# Substitutions in an antibody Fv against a methionine sulfoxide reductase

The target was peptide-methionine (S)-S-oxide reductase from Rhodobacterales.

Target sequence (residues cited without a prefix): MTPPADLPALLAAVPAGTSTGRACDKRYIVTRNQFNAGRSTKLVAEELGGGDYISMNFYNLASGPRLYPCEMPAEKVIAFLRAYVADPVPTPCAD

Starting Fv (heavy chain H: and light chain L:, each numbered sequentially): VH: QVQLQQSGPRLVRPSQTLSLTCAISGDSVSREFIEWSWIRQSPSRGLEWLGRTYYFDEWYNDYAVSVKSRITVNPDTSRNQFTLQLNSVTPEDTALYYCARADLKEGSRGFDYWGQGTLVTVSS VL: QSALTQPASVSGSPGQSITISCTGTSSDDGRFHFLSWYQQHPDKAPKVLLYDVSKRASGVSSRFSGSKSGNTASLTISGLQAEDQADYHCSSVALKGGVVFGGGTKLTVL

Folding the sequences together gives this model.
Amino acid sequence: MTPPADLPALLAAVPAGTSTGRACDKRYIVTRNQFNAGRSTKLVAEELGGGDYISMNFYNLASGPRLYPCEMPAEKVIAFLRAYVADPVPTPCAD
Amino acid sequence: QVQLQQSGPRLVRPSQTLSLTCAISGDSVSREFIEWSWIRQSPSRGLEWLGRTYYFDEWYNDYAVSVKSRITVNPDTSRNQFTLQLNSVTPEDTALYYCARADLKEGSRGFDYWGQGTLVTVSS
Amino acid sequence: QSALTQPASVSGSPGQSITISCTGTSSDDGRFHFLSWYQQHPDKAPKVLLYDVSKRASGVSSRFSGSKSGNTASLTISGLQAEDQADYHCSSVALKGGVVFGGGTKLTVL
């Protein structure tokens, strides 16, 4: 499907690789991986304690962006990304 | 070097509680992005993941649906170990039990270190 | 109960390449990215070979490689050696924080 206009920026704000964050007062472990020189993105989020699960593919195609939820409504994925705030990344030790 | 050392009884009677301990050296049970799991193996069911404990500012658990009503996995930070308790066992719980670690930053849910295994027989 | 199907056995001769399949259900497409492979010799714990379909674990020979197509993942062992005779298991992420394992494949080196 064609995603809302804000979705690419929301997806890009999720840290690359595996990290934690929150959506709607629930904590998640989130993995965001990119492929094909950034044209393809896979995101999976799992609620800590096992309650909820988000999975999606996103493509930047010449014909426009495409969102493919994995066995869930697109509205669930969109609501998650709009609510998600990543935990702060720890500052690396200098030295 | 990470090492997982298991201990616990080999024989448990039906309806009793199976209890096993996994002692950790070379790592910390409370290290973030690390999962501490129990997995069992039997000829009839193969490898079967049972449950895990993990820490992100507080402790979390996930349990396999098949045992969720009977299982508890607990960390013990003072002894740097974690335990399995499986209540109300039956002969179908007879299996070789392993503890295992997964680094969630590396290869998500791939278990890179395993205990030596404990063969538990549930029999009257 | 396993949702991952593996052949019960495969065989090969030294120097050959063999492939072991692991097939999930169509509903696991989004989770199949987190598929792992393990080698298990008799009376020993499993040893992880690959993460995330194709990423080799530290110290694992480049003779082991992985791929997937749709809901089928494949472990390929090239240059087969006698020490490769073992059981091989796949695993994938499951719902509610779980992991599911395949039924296992016995590799015989002839």
């Amino acid at each position: 499907m064609t995603p809302p206009a804000d979705l690419p920026a929301l997806l890009a704000a999720v840290p690359a690789g595996t990290s934690t964050g929150r959506a709607c007062d629930k904590r998640y472990i989130v993995t965001r991986n990119q492929f094909n020189a950034g044209r393809s993105t896979k995101l999976v989020a799992e609620e800590l304690g096992g309650g909820d699960y988000i999975s999606m593919n996103f493509y930047n195609l010449a014909s426009g962006p495409r969102l493919y939820p994995c066995e869930m409504p697109a509205e669930k994925v969109i609501a998650f990304l709009r609510a998600y705030v990543a935990d702060p990344v720890p500052t690396p030790c200098a030295d | 070097q990470v090492q997982l050392q298991q201990s616990g009884p080999r024989l448990v009677r039906p309806s009793q509680t199976l209890s096993l301990t996994c002692a950790i050296s070379g790592d910390s049970v409370s290290r973030e992005f690390i999962e501490w799991s129990w997995i069992r193996q039997s000829p009839s069911r193969g490898l079967e993941w049972l449950g895990r404990t993990y820490y992100f500012d507080e402790w979390y658990n996930d349990y396999a649906v098949s045992v969720k009503s009977r299982i508890t996995v607990n960390p013990d930070t003072s002894r740097n170990q974690f335990t399995l308790q499986l209540n109300s066992v039956t002969p179908e719980d007879t299996a070789l039990y392993y503890c295992a670690r997964a680094d969630l930053k590396e290869g998500s849910r791939g278990f890179d270190y395993w205990g030596q295994g404990t063969l538990v027989t549930v029999s009257s | 109960q396993s949702a991952l199907t593996q052949p019960a056995s495969v065989s090969g001769s030294p120097g050959q390449s063999i492939t072991i399949s692991c097939t999930g259900t169509s509903s696991d497409d989004g989770r199949f990215h987190f598929l792992s492979w393990y080698q298990q010799h008799p009376d020993k714990a499993p040893k992880v070979l690959l993460y995330d379909v194709s990423k080799r674990a530290s110290g694992v020979s480049s003779r082991f490689s992985g791929s997937k197509s749709g809901n089928t993942a494949s472990l390929t062992i090239s240059g087969l050696q006698a020490e490769d005779q073992a059981d091989y298991h796949c695993s994938s992420v499951a719902l509610k924080g779980g992991v599911v394992f395949g039924g296992g494949t016995k590799l015989t080196v002839l």

All structures and binding outcomes here were computed, not measured, and may be mistaken.

## 1. L:R31→D

The substitution L:R31→D, in CDR-L1, was disfavored by the calculation. The arginine had only grazed target Y53, yet with aspartate the model could not place the antibody reliably. So faint a contact explained little, although the charge reversal may have mattered on a surface that includes the acidic E71. The starting design remained the baseline.

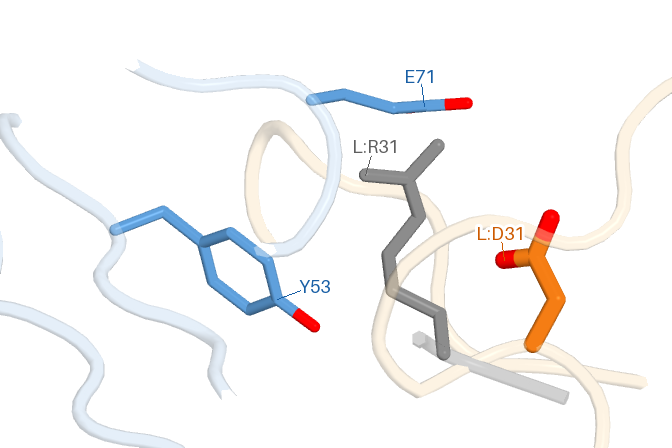
L:R31→D overlaid on the baseline pose, with the old side chain in gray, the new one in orange and target Y53 and E71 in blue. Dashes in these pictures mark polar contacts in a single prediction; some don't hold up in repeat predictions, and the text doesn't count them.

## 2. H:Y60→F

With H:Y60→F in CDR-H2, the candidate was less likely to bind, by the model, and was dropped. The tyrosine had rested against L48 in a target loop. Phenylalanine kept the ring and removed only the hydroxyl, but no dependable complex emerged to show why that mattered.

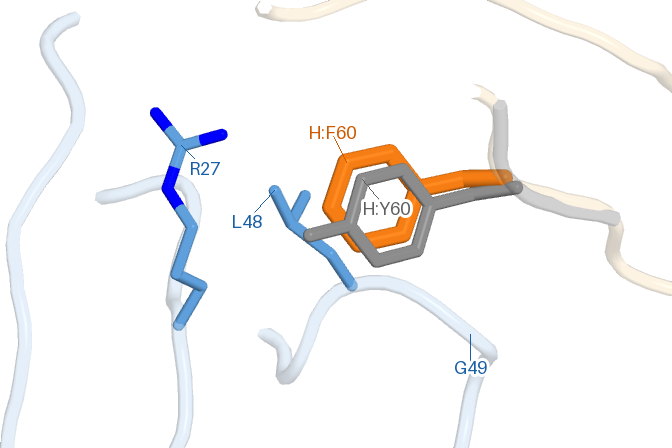
H:Y60→F overlaid on the baseline pose, beside target R27, L48 and G49.

## 3. H:L104→T

A candidate carrying H:L104→T in CDR-H3 was predicted to bind more weakly and was not kept. Leucine had made a hydrophobic contact with I29 on a target strand, whereas the threonine variant had no well-defined placement. A shorter, more polar side chain was probably a poor partner for isoleucine.

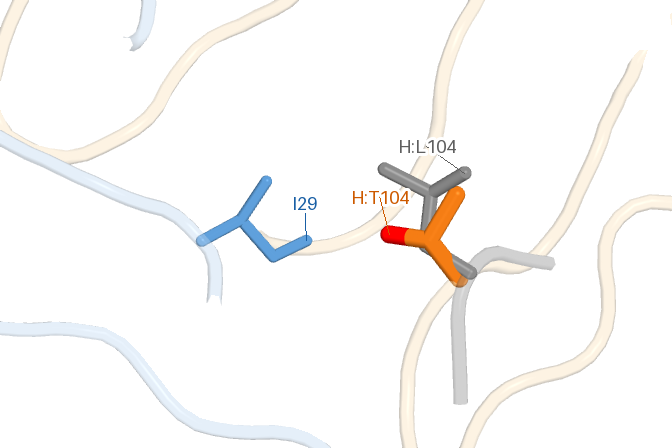
H:L104→T superimposed on the baseline pose, next to target I29.

## 4. H:S108→P

The calculation disfavored H:S108→P, also in CDR-H3, so the baseline stood. Serine had no consistent contact with the target, but proline left the binding position uncertain. Proline restricts the backbone and removes its amide hydrogen, so it may have distorted the loop that presents H:L104.

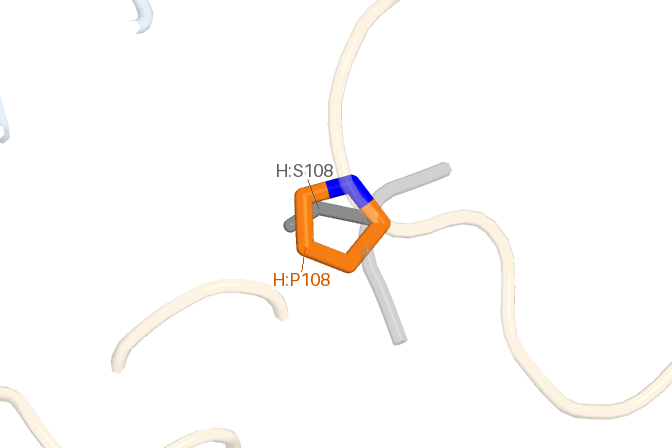
H:S108→P overlaid on the baseline pose, with no target residue near enough to draw.

## 5. L:G97→R

L:G97→R, in CDR-L3, was strongly favored by the calculation and entered the baseline. Glycine had only brushed target E46, and arginine made no stable contact of its own, so direct contacts did not explain the gain.

Elsewhere, H:F33 reached I29, H:Y60 met G49 and L:H33 formed a hydrogen bond to K42, while L:S27 lost its backbone hydrogen bond to E71. Replacing a flexible glycine may have changed how the whole antibody sat.

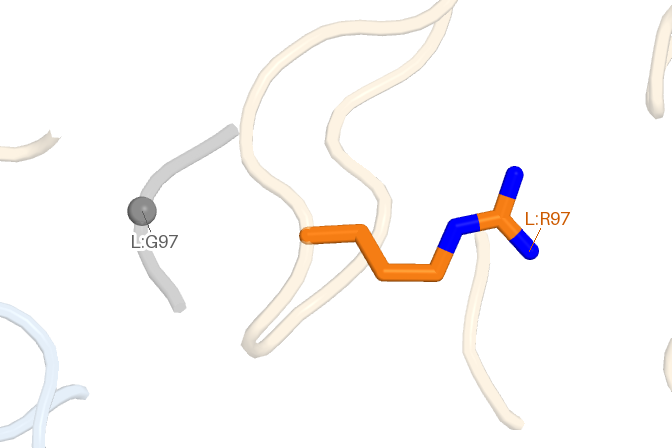
L:G97→R with the previous binder overlaid on the new pose and no target residue within drawing range.

## 6. H:F33→I

By the model, H:F33→I in CDR-H1 made the antibody far less likely to bind, and it was discarded. The phenylalanine had lain across the strand residues T18, S19, T20 and I29. With isoleucine, no trustworthy arrangement was found. Hydrophobicity alone seemed insufficient here: a broad, flat ring probably covered these strands in a way that a branched side chain could not.

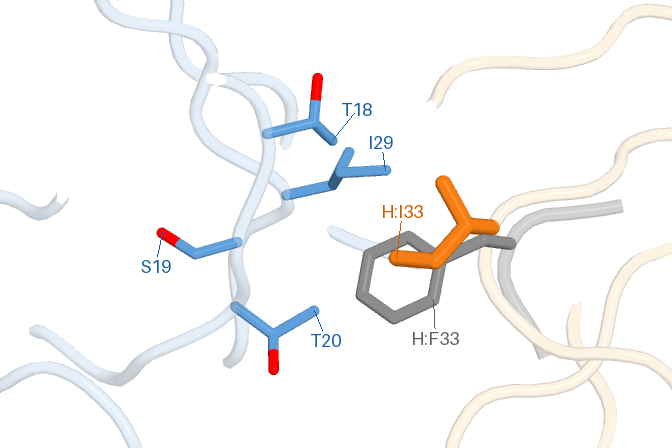
H:F33→I beside target T18, S19, T20 and I29.

## 7. H:Y60→F

H:Y60→F came up again, now on the baseline containing L:R97, and the candidate was predicted to bind more weakly. Tyrosine had touched both L48 and G49, while phenylalanine retained only L48. The hydroxyl plausibly extended the ring's reach along this target loop. Tyrosine stayed.

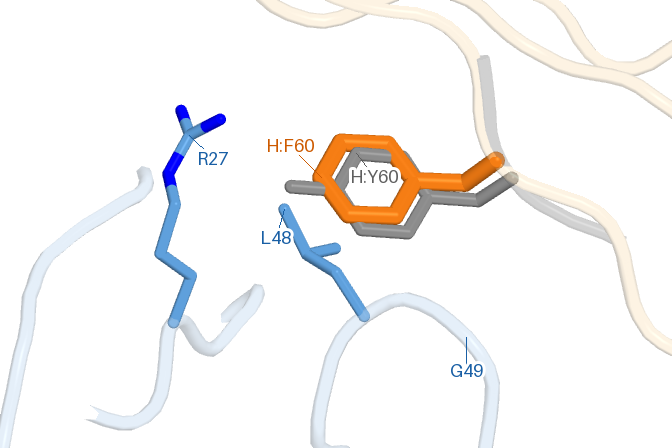
H:Y60→F near target R27, L48 and G49.

## 8. L:L95→F

The CDR-L3 substitution L:L95→F left predicted binding essentially unchanged and was not adopted. Both side chains lay against V44, E46 and Y53, so the larger ring found no new partner. Meanwhile, L:H33 lost its hydrogen bond to K42 and its contact with V44. The site appeared to accept phenylalanine without rewarding it.

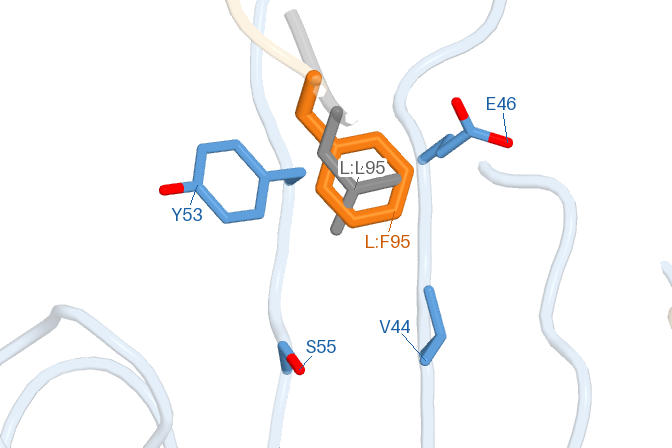
L:L95→F among target V44, E46, Y53 and S55.

## 9. L:D29→G and L:K96→P

Together, L:D29→G in CDR-L1 and L:K96→P in CDR-L3 gave a candidate predicted to bind more tightly, and both were carried forward. Glycine gave up the aspartate's marginal contact with C70. Proline spread across G51, D52 and Y53, where lysine had met only Y53.

L:R97 now lay against E46 and formed a salt bridge with it, and H:R109 gained a hydrogen bond to T31, although H:F33 lost I29. Proline may have held CDR-L3 in a suitable shape, but neither substitution was tested alone, so the credit belonged to the pair.

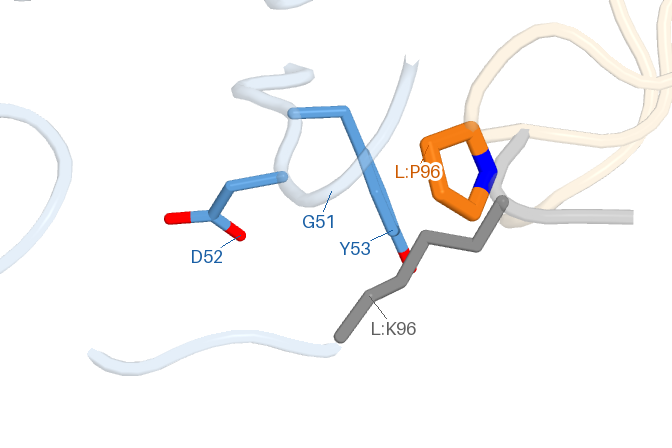
L:K96→P beside target G51, D52 and Y53.

## 10. H:F56→Y and L:L95→W

The combination of H:F56→Y in CDR-H2 and L:L95→W was strongly disfavored by the calculation and set aside. H:F56 had contacted T20, I29 and L48, with a backbone hydrogen bond to R27. Tyrosine lay against T20 and R27 and hydrogen-bonded to T20, leaving the hydrophobic I29 and L48. Tryptophan kept the leucine's partners and added a hydrogen bond to E46.

Other polar contacts appeared, including a salt bridge from H:E58 to R27, but H:L104 lost I29 and H:R109 lost T31. The new bonds apparently did not repay the lost packing, though either substitution could have been responsible.

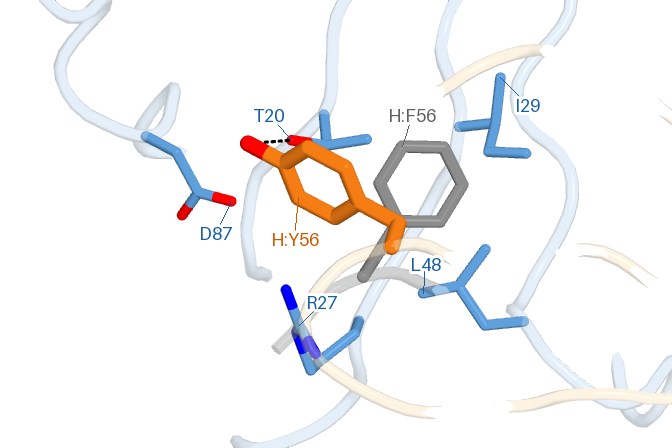
H:F56→Y with target T20, R27, I29, L48 and D87.

## 11. H:F33→A and L:S26→N

Much weaker binding was predicted for H:F33→A combined with L:S26→N in CDR-L1, and neither was kept. Alanine lost the ring's hold on T18, S19 and T20, while asparagine only skimmed E71, to which serine had hydrogen-bonded. H:L104 also came away from T18 and I29, and H:R109 from T31. Given candidate 6, the missing ring was a likely cause, although the light-chain change may have contributed.

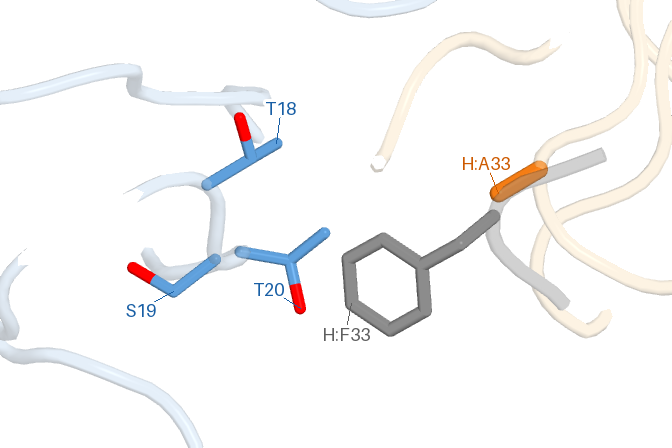
H:F33→A opposite target T18, S19 and T20.

## 12. H:R109→Q and L:R97→Y

The model rated a candidate with H:R109→Q in CDR-H3 and L:R97→Y far less likely to bind, so both arginines stayed. Each had formed a salt bridge with E46; H:R109 had also hydrogen-bonded to T31, and L:R97 had touched G50. Without them, the antibody could not be positioned with confidence. Removing both positive charges beside E46 was a plausible cause, but their shares could not be separated.

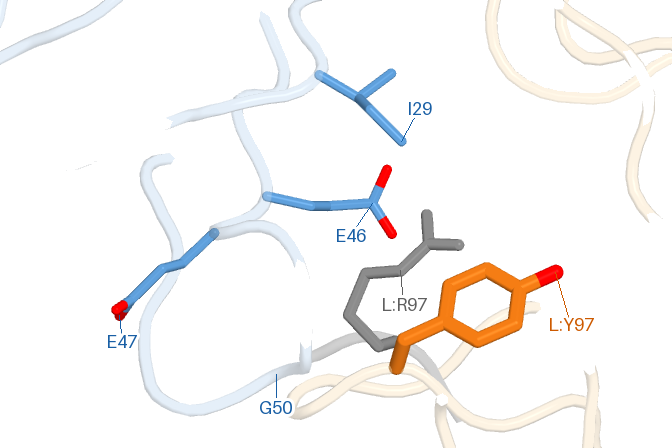
L:R97→Y overlaid on the baseline pose, with target I29, E46, E47 and G50.

## 13. H:F56→W and L:R97→L

Pairing H:F56→W with L:R97→L was heavily disfavored by the calculation, and the baseline held. The modelled antibody moved to a different position, with tryptophan against N36, R39, S40, Y59 and L61 and leucine against N36 and A37. Tryptophan may have been too bulky for the original site at T20, I29 and L48, and leucine could not keep the salt bridge to E46. Either could have prompted the move.

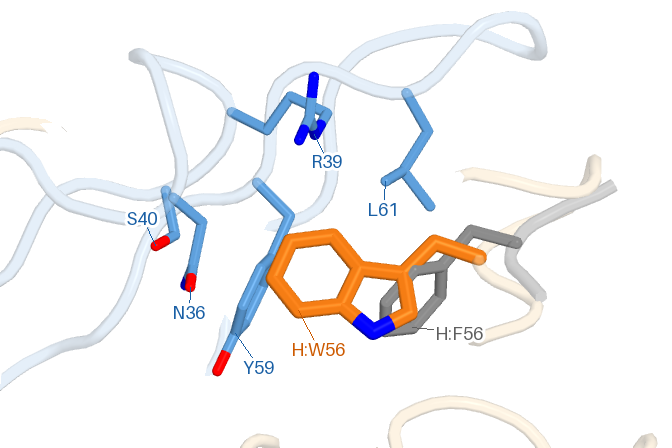
H:F56→W with the baseline binder overlaid on the new pose, near target N36, R39, S40, Y59 and L61.

## 14. L:S26→R and L:L95→F

With L:S26→R and L:L95→F, the candidate was about as likely to bind as the baseline, by the model, and did not replace it. Arginine exchanged the serine's hydrogen bond to E71 for a salt bridge, and phenylalanine again met V44, E46 and Y53. H:F33 regained I29 while L:P96 lost Y53. A salt bridge need not outperform a hydrogen bond, since charged groups pay more to shed water.

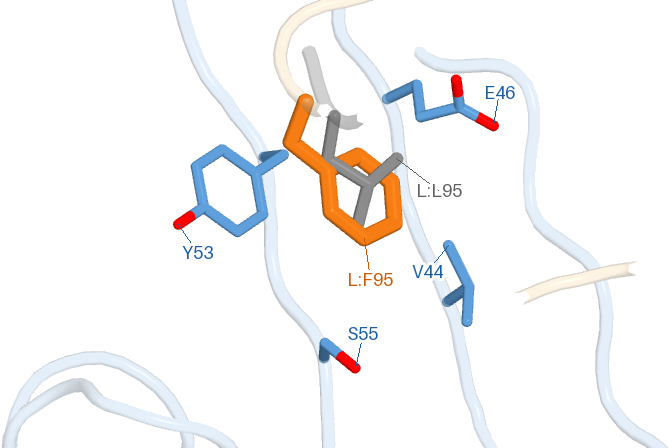
L:L95→F alongside target V44, E46, Y53 and S55.

## 15. L:F34→L and L:L95→A

A candidate combining L:F34→L in CDR-L1 with L:L95→A was predicted to bind far more weakly and was rejected. L:F34 had covered T31 and V44, whereas leucine only grazed V44 and Y53. Alanine at L:95 no longer held V44, E46 or Y53. Hydrogen bonds from H:D62, H:L104 and H:R109 also disappeared, suggesting that shrinking both side chains around V44 unsettled the heavy chain too.

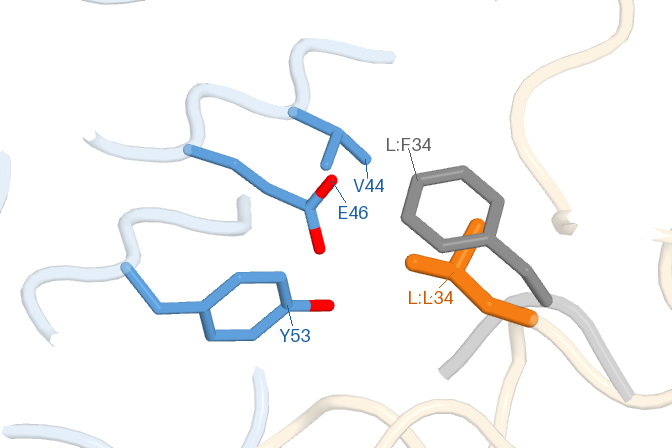
L:F34→L with the baseline binder superimposed on the new pose, beside target V44, E46 and Y53.

## 16. H:Y54→F

H:Y54→F, in CDR-H2, was disfavored by the calculation and left behind. Tyrosine had hydrogen-bonded to the backbone of G49; phenylalanine, lacking the hydroxyl, leaned on L48 instead. H:D62 lost its bond to the G50 backbone, H:R109 its bond to T31, and H:F33 its contact with T20. The hydroxyl probably helped align the antibody on this loop, where glycines leave the backbone accessible.

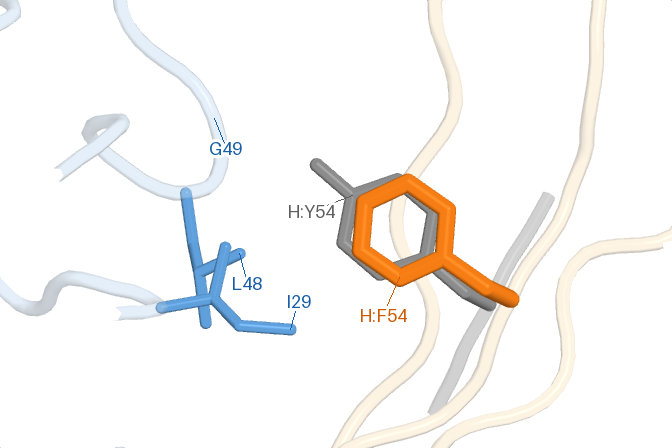
H:Y54→F near target I29, L48 and G49.

## 17. H:E35→F

Tighter binding was predicted for H:E35→F in CDR-H1, and this candidate became the baseline. Glutamate had scarcely reached I29, whereas phenylalanine settled against it. Exchanging a charge for a nonpolar ring beside isoleucine probably improved the chemical match. The gain came even though L:R97 lost its contacts with G50 and E46, including the salt bridge.

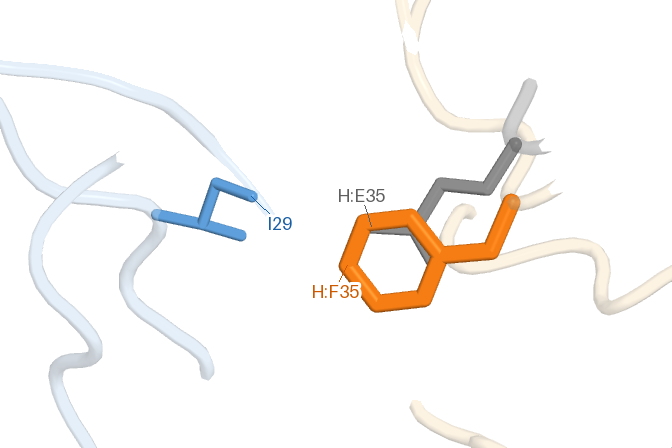
H:E35→F next to target I29.

## The final design and what the predictions favored

Candidate 17 was the best overall. It carried H:E35→F, L:D29→G, L:K96→P and L:G97→R, had a confidently modelled interface, and was predicted to bind far more tightly than the starting design.

Final sequence: VH: QVQLQQSGPRLVRPSQTLSLTCAISGDSVSREFIFWSWIRQSPSRGLEWLGRTYYFDEWYNDYAVSVKSRITVNPDTSRNQFTLQLNSVTPEDTALYYCARADLKEGSRGFDYWGQGTLVTVSS VL: QSALTQPASVSGSPGQSITISCTGTSSDGGRFHFLSWYQQHPDKAPKVLLYDVSKRASGVSSRFSGSKSGNTASLTISGLQAEDQADYHCSSVALPRGVVFGGGTKLTVL

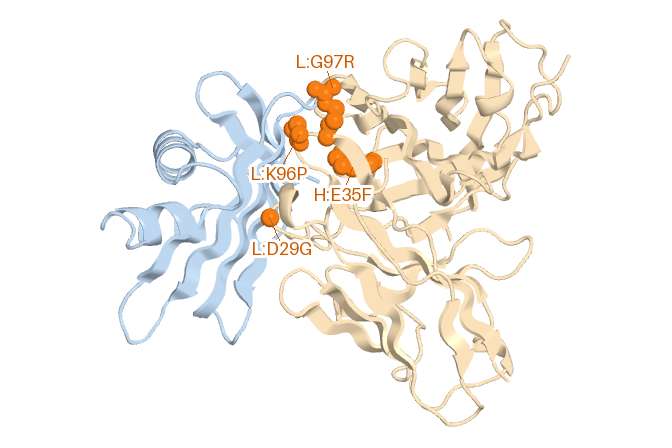
The final complex, with the target in pale blue, the binder in pale orange and side chains that differ from the start as orange spheres.

The predictions favored broad nonpolar cover over the target's strands. That meant an aromatic ring at H:33 across T18, S19 and T20, with H:F35, H:F56 and H:L104 gathered around I29. On the light chain, it meant L:F34 over T31 and V44, and a sizable hydrophobic residue at L:95 by Y53, where leucine and phenylalanine fared alike.

Around the loop from L48 to G50, the model preferred tyrosine to phenylalanine at H:54 and H:60, with H:Y54 and the framework residue H:D62 bonding to the target backbone. Positive charge near E46 also appeared useful, and H:R109 supplied that salt bridge in the final design. L:R97 was favored over glycine even without a lasting contact, while L:P96 and L:G29 were supported only as a pair.

The calculations argued against shrinking the hydrophobic anchors, removing those tyrosine hydroxyls, replacing both arginines near E46, or placing aspartate at L:31 or proline at H:108. Larger aromatics at H:56 also fared badly, though they were only tried alongside other substitutions. Extra polar contacts did not ensure better predicted binding, particularly when packing around I29 was lost.